# Shaping a nanobody against an auxin-binding protein

The target is an auxin-binding protein from Pseudomonadota, possibly a single domain of it: MNSENMTVDVSPEQKSTWGNFVVRLDHGTDTLPLNKMHKCTIEIVDKEGNPVDGAMIMVDGGMPAHGHGLPTVPKVTKNLGSGKYLVEGIKFSMPGMWQLTFHIHVNDEKDVVIFNFKV

The binder starts as this nanobody: EVQLVESGGGLVRAGGSLRLSCAASLRTFGYIGFYMGWFRQDPGKEREFVAAIGLGSGSTSYPDSVKGRFTISKDNARNAVYLQMNNLKPEDTAVYYCAVWVRFGSSGDDLIYWGQGTQVTVSS

Structure prediction before any mutation:
């Protein structure tokens, strides 16, 4: 029996792994493009719900089932204010489950947040 | 919240085998760029690296002290790793800690989450 559809959390809102942040991701569309460059926004708040401005953010990701990374190098291209950041250069090059990981560094706090996508 | 639950420790005679298990209990777990593995610690000493496996890549790493005797494997569907320890020696006696970590950013820092540990005792 194949259990591949079990319990993968695809929520657009995720708590960071060490719990320092809550992050919401918005693609601006219901359908993710296959093998096309696209962008999203993320909104970062702290434990108290306050917007997190001035974060240094690195983007990583790939396909867990295939063990390889992104075909591109996505990055934050704009600080939109009020804890919001524009991320450009995202590409999901084949169908399946993908992961994006945001590495967030604010002052002395470091954390990671993980989002899953079905493409 | 991440929780790591180790199991499989115990008492075994020299030359014997044990299999340690570590399951991660979390809502969303990272695979790309993430590692799980084992460290061990004698009282009063620093933790010693024992084995690692990349959750995305499947790459494994071992120090010379355990290479050829210990094997790490993973089950991503269960968010678990296993350490098969063969030909155990008294010097393998330690508390074994499971860990999950990610190399943070480009600087090579690691963000590490530790399990509570499981005792392995190897008697002569």
């Amino acid at each position: 029996m194949n259990s591949e559809n079990m319990t993968v959390d695809v929520s657009p809102e995720q708590k960071s792994t060490w719990g320092n942040f809550v992050v919401r991701l918005d693609h601006g569309t219901d359908t993710l493009p296959l093998n096309k460059m696209h962008k999203c926004t993320i909104e970062i708040v702290d434990k108290e719900g306050n917007p997190v401005d001035g974060a240094m953010i690195m983007v990583d990701g790939g396909m867990p089932a295939h063990g390889h990374g992104l075909p591109t190098v996505p990055k934050v291209t704009k600080n939109l204010g009020s804890g919001k950041y524009l991320v450009e250069g995202i590409k999901f090059s084949m169908p399946g489950m993908w992961q994006l990981t945001f590495h967030i560094h604010v002052n002395d706090e470091k954390d990671v947040v993980i989002f899953n996508f079905k493409v | 919240e991440v929780q790591l639950v180790e199991s499989g420790g115990g008492l075994v005679r020299a030359g014997g085998s044990l299999r340690l298990s570590c399951a991660a209990s979390l809502r969303t777990f990272g695979y790309i760029g993430f590692y799980m593995g084992w460290f061990r610690q004698d009282p009063g000493k620093e933790r010693e690296f024992v084995a690692a496996i990349g959750l995305g890549s499947g790459s494994t790493s071992y120090p010379d002290s355990v290479k050829g005797r210990f094997t790490i494997s993973k089950d991503n569907a269960r968010n678990a790793v296993y350490l098969q320890m063969n030909n155990l020696k008294p010097e393998d006696t330690a508390v074994y800690y499971c860990a999950v970590w990610v190399r943070f950013g480009s600087s090579g820092d690691d963000l590490i989450y530790w399990g509570q540990g499981t005792q392995v005792t190897v008697s002569s």

The site lies mostly on the target's strands and the loop carrying T17 and W18. The nanobody's CDR1 reaches target G61, G62, P64, Q99 and I114, while CDR3 covers W18, H103 to H105 and K110 to V112. Numbering is sequential along each chain, with no antibody scheme. All structures and binding verdicts here are computed, and none has been tested experimentally. Each round makes swaps in the working design, the best nanobody so far.

1. Does I32→Y with F104→Y give predicted binding at least as good as the starting design's? No, it falls short. In CDR1, Y32 reaches beyond target G61 and G62 and adds hydrogen bonds, including to the backbone of M63 and H68. In CDR3, Y104 bonds to the target's D111 backbone but gives up phenylalanine's packing on I104, H105 and V112. The new bonds may not repay that loss, and both swaps are dropped.

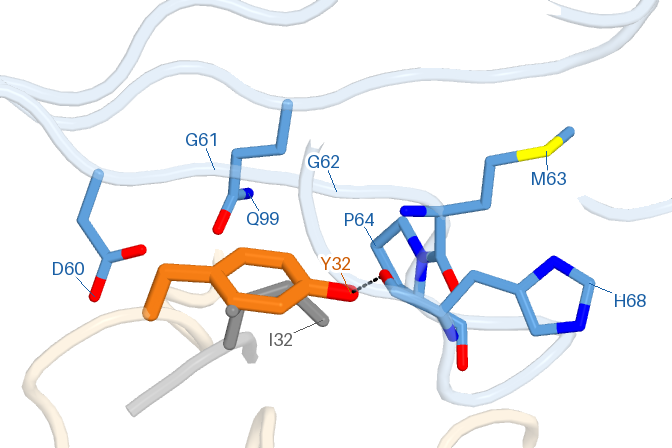
I32→Y near target G61, G62, M63 and H68, with the old side chain gray, the new one orange and target residues blue. These views use one predicted model apiece and draw its polar contacts as dashes; the text follows the consensus of the predictions, so the two can differ.

2. Is R103→N with L111→I predicted to bind worse than the working design? Yes, far worse. In CDR3, R103 only grazes target H103, while L111 rests against W18, K110 and D111. The variant cannot be placed with confidence. Isoleucine's earlier branch may fit poorly, though losing the arginine could matter too.

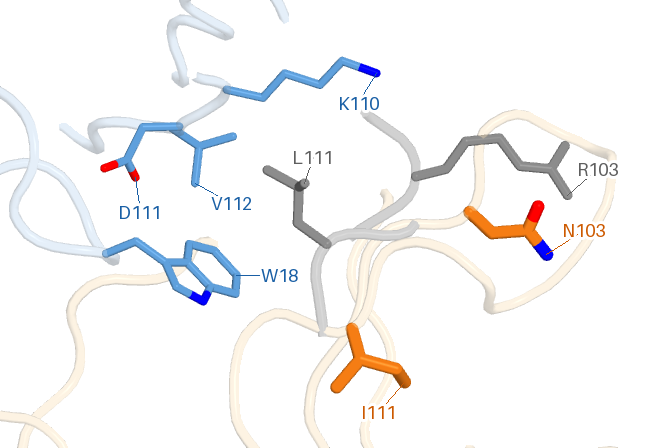
L111→I and R103→N, overlaid on the earlier pose, with target W18, K110, D111 and V112.

3. Do G56→S and Y113→S hold the target more firmly in the prediction? Yes, more firmly. In CDR2, a glycine that hardly meets the target becomes a serine bonded to its P64 backbone. In CDR3, S113 hydrogen-bonds to target W18, where tyrosine only packed, and the nanobody's E1 also settles against W18. Either small hydroxyl side chain could be responsible, and both join the working design.

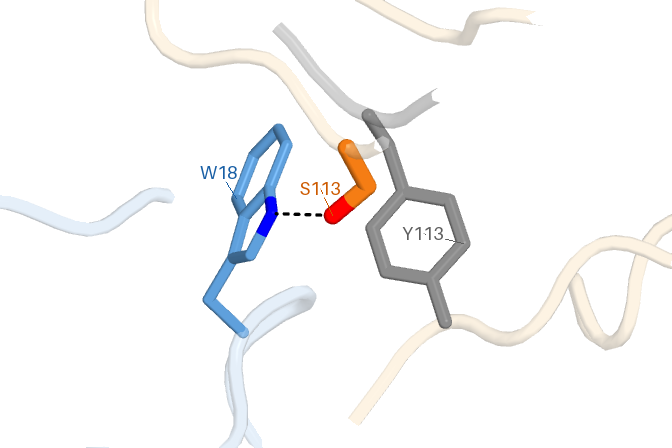
Y113→S beside target W18.

4. Can Y31→F with S56→K match the working design's predicted binding? No, it falls far short, with no reliable pose. The nanobody's Y31, which lies against target I114, loses its hydroxyl. A long, charged lysine replaces the serine bonded to target P64 and may be hard to accommodate, but the two effects cannot be separated.

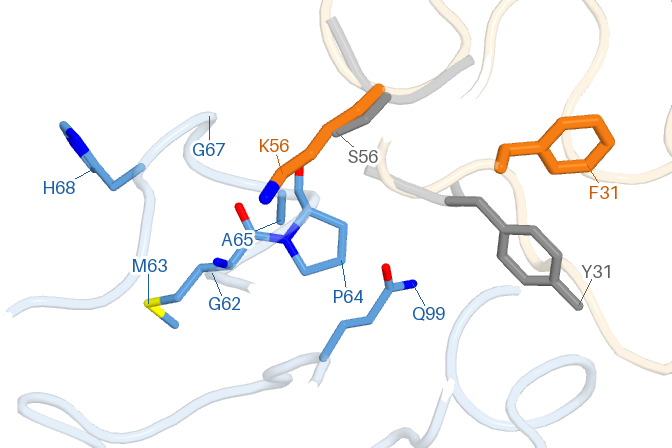
Y31→F and S56→K, overlaid on the earlier pose, near target P64, G67 and Q99.

5. Does predicted binding suffer with Y31→S and F34→Y? No, it improves. In CDR1, S31 still touches target I114 despite its smaller size. Y34 keeps the ring against target T17, V112 and I114, loses W18, and adds a hydrogen bond to T17. A hydroxyl plausibly suits this polar edge of a greasy patch, though either swap may drive the gain. Both are carried forward.

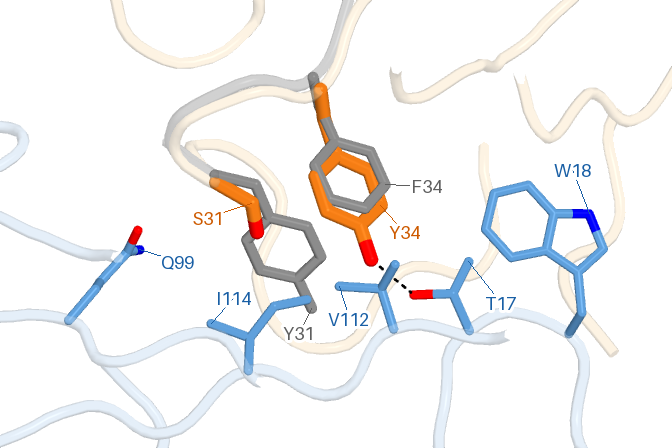
F34→Y and Y31→S with target T17, W18, V112 and I114.

6. Is the predicted grip firmer with F104→W? No, it is weaker. Tryptophan touches the same target residues as phenylalanine, H103 to H105 and K110 to V112. However, the nanobody's G105 and G30 lose their backbone hydrogen bonds to target H103 and Q99. The larger ring may nudge the loops out of position, so F104 stays.

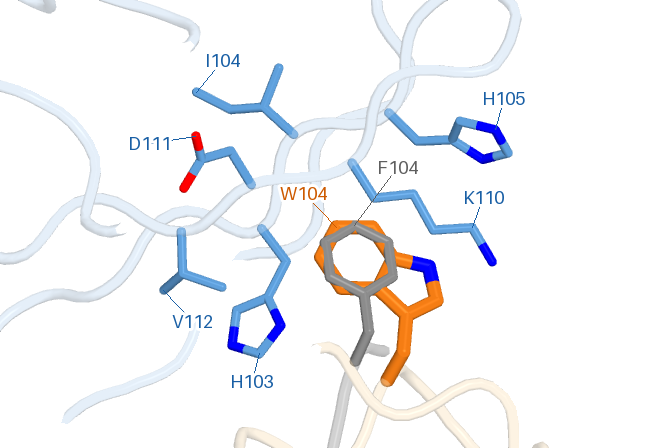
F104→W against target H103 to H105 and K110 to V112.

7. Does I32→L with L111→E meet the working design's standard? No, predicted binding is far poorer and the placement is uncertain. The nanobody's I32 fits against target G61, G62, P64 and Q99, and leucine changes that shape. Glutamate at 111 would put a negative charge near target W18 and D111, which may be costly even with K110 nearby.

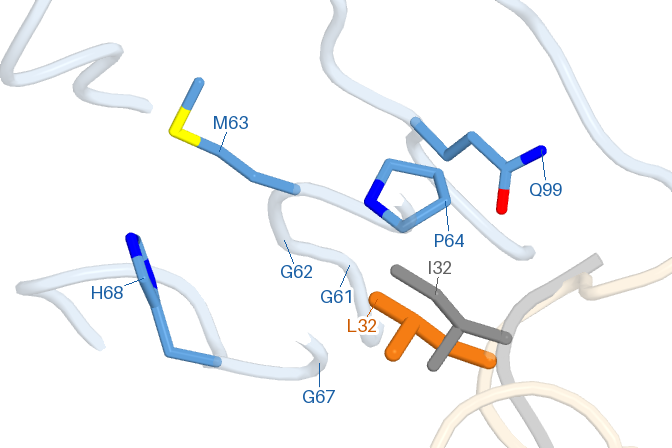
I32→L near target G61, G62, P64 and Q99.

8. Is L26→F with I112→L worse at binding in the model? Yes, by a wide margin. In CDR1, F26 presses on target T17, which leucine only brushed, while in CDR3, L112 loses isoleucine's faint touch on W18. The nanobody shifts, breaking V2's backbone bond to target T17 and R27's salt bridge to D9. These peripheral residues may help position their neighbors.

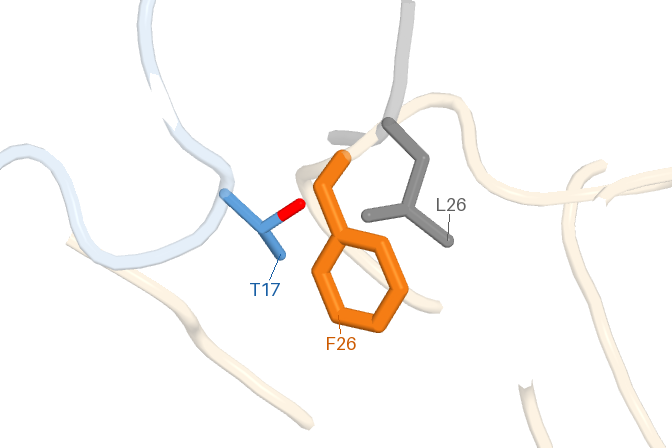
L26→F beside target T17.

9. Do G30→V and L111→Y tighten the predicted hold? No, they loosen it greatly. The nanobody's V30 keeps the backbone bond to target Q99, but Y111 retains only W18, losing K110 and D111. Nanobody E1, V2 and S31 lose packing as well. The ring may be too bulky for leucine's place, or valine may constrain CDR1.

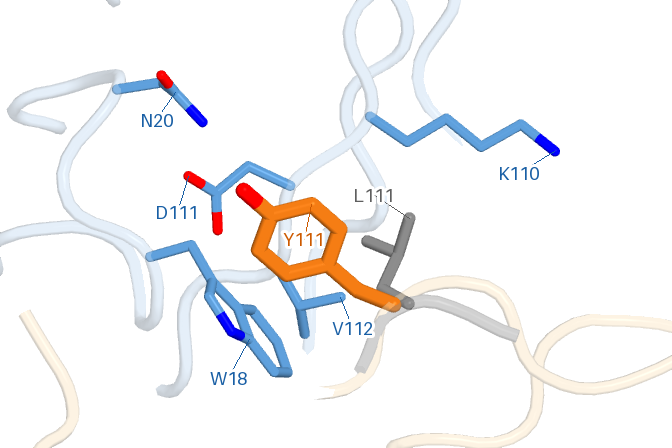
L111→Y with target W18, K110 and D111.

10. Is F104→L at least as good as the working design? No, it is predicted to be far worse, and no dependable pose emerges. Leucine is still hydrophobic but lacks the flat ring that spans the target's H103 and V112 strands. Since tryptophan also loses ground, this spot seems to select for size and shape as well as greasiness.

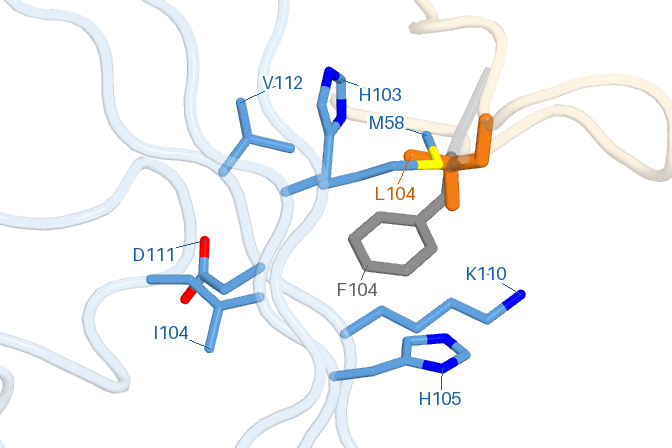
F104→L among target M58, H103, H105 and V112.

11. Do I32→S and F104→T weaken predicted binding? Yes, severely, leaving no convincing placement. Small polar residues replace both the isoleucine on target G61 and G62 and the ring beside target H103. Lost nonpolar surface is a likely cause, though the share of each swap is unknown.

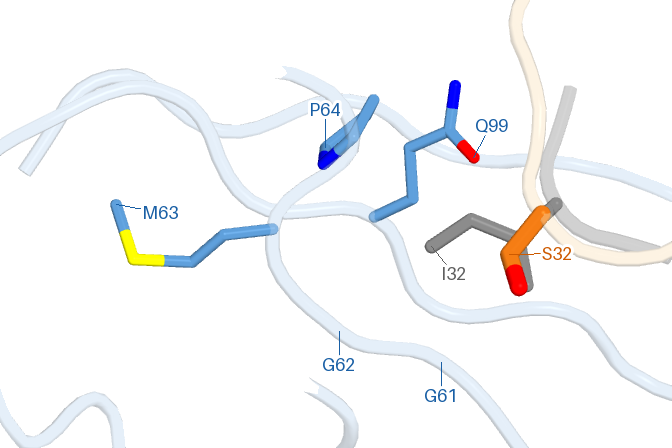
I32→S, overlaid on the earlier pose, near target G61, G62, P64 and Q99.

12. Is the target expected to be held more firmly with V102→A and L111→M? No, far less firmly, and the pose is unresolved. Both original CDR3 side chains lean on target W18. Alanine is shorter and methionine more flexible, so together they may loosen the packing around that ring.

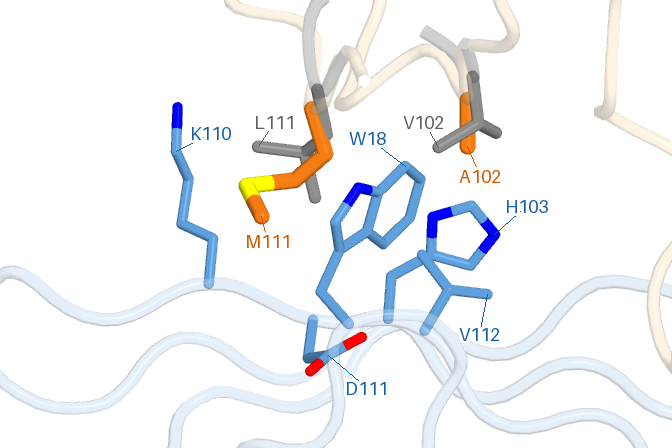
L111→M and V102→A around target W18, K110 and V112.

13. Can Y34→N with I112→V keep up with the working design? No, predicted binding drops sharply, with no trustworthy pose. Asparagine can hydrogen-bond, but probably cannot reach target T17 while covering V112 and I114 as tyrosine does. The nanobody's I112 only skims target W18, though shortening it could contribute.

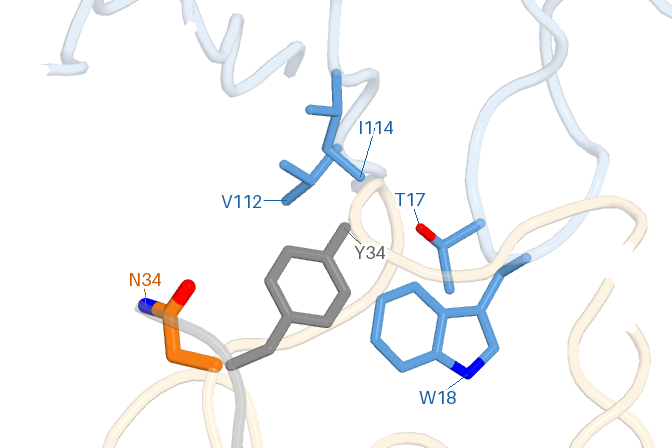
Y34→N, overlaid on the earlier pose, with target T17, W18, V112 and I114.

14. Is S113→V worse in predicted binding? Yes, much worse. Valine packs against target W18 but cannot make serine's hydrogen bond. The nanobody's T28 and G30 also lose their contacts with target I114 and Q99. Tyrosine likewise offered only packing, which suggests that the small polar partner matters here.

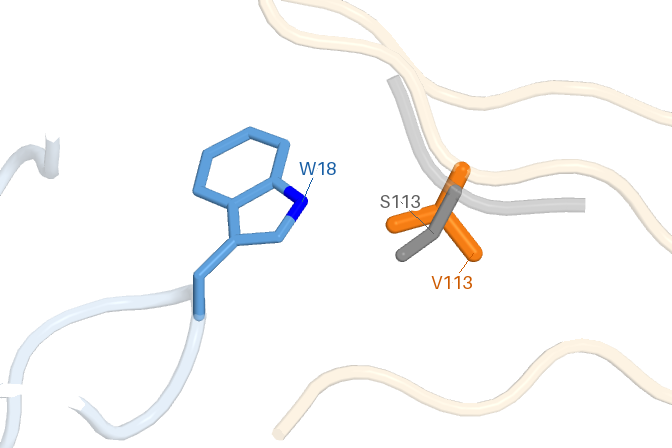
S113→V beside target W18.

15. Does S31→G give a firmer predicted hold? Yes, and it is kept. Serine packs on target I114, whereas glycine only brushes I114 and Q99, so the contacts do not explain the gain. Glycine's backbone freedom may let CDR1 settle more comfortably.

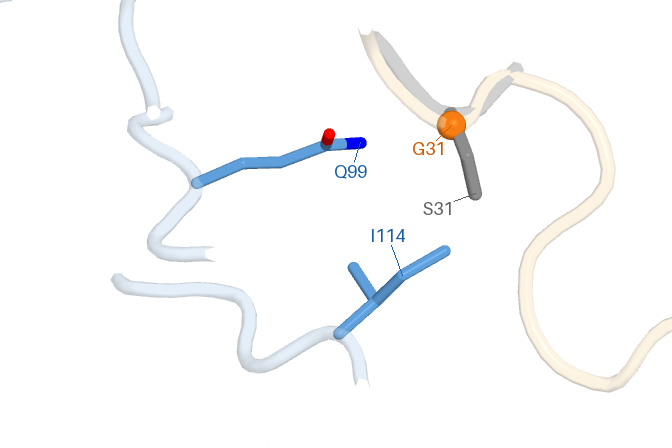
S31→G near target Q99 and I114.

The best design overall carries Y31→G, F34→Y, G56→S and Y113→S. It has a confidently modelled interface and is predicted to bind far better than the start: EVQLVESGGGLVRAGGSLRLSCAASLRTFGGIGYYMGWFRQDPGKEREFVAAIGLSSGSTSYPDSVKGRFTISKDNARNAVYLQMNNLKPEDTAVYYCAVWVRFGSSGDDLISWGQGTQVTVSS

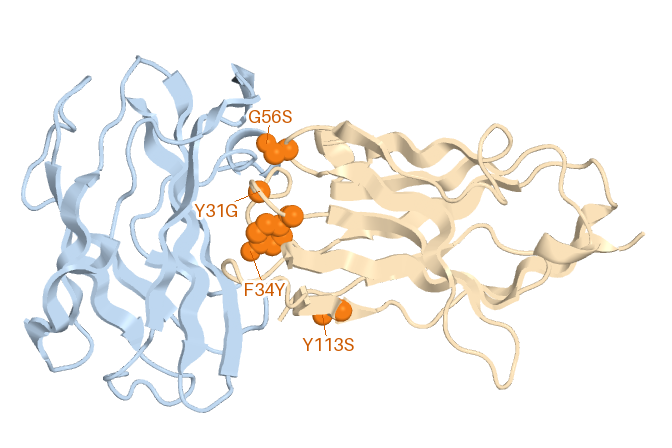
The final complex, with the target pale blue, the nanobody pale orange and the changed side chains as orange spheres.

So what does this target want? The predictions favor phenylalanine at nanobody position 104, spanning the target's H103 and V112 strands, and a small hydroxyl at 113 to bond with target W18. They favor glycine at 31, with tyrosine at 34 covering target V112 and I114 and bonding to T17. Nanobody I32, V102 and L111 supply compact hydrophobic packing and look worth keeping, although they were only changed in pairs of swaps. The serine at 56 likewise has no test of its own.

Around that core, the modelled interface relies on backbone hydrogen bonds from nanobody V2 to target T17, G30 and I32 to Q99, and G105 to H103. Salt bridges join nanobody R27 to target D9 and D109 to K110. The predictions argue against resizing the ring at 104, making 113 greasy, or adding bulk that gains a local contact while breaking these bonds.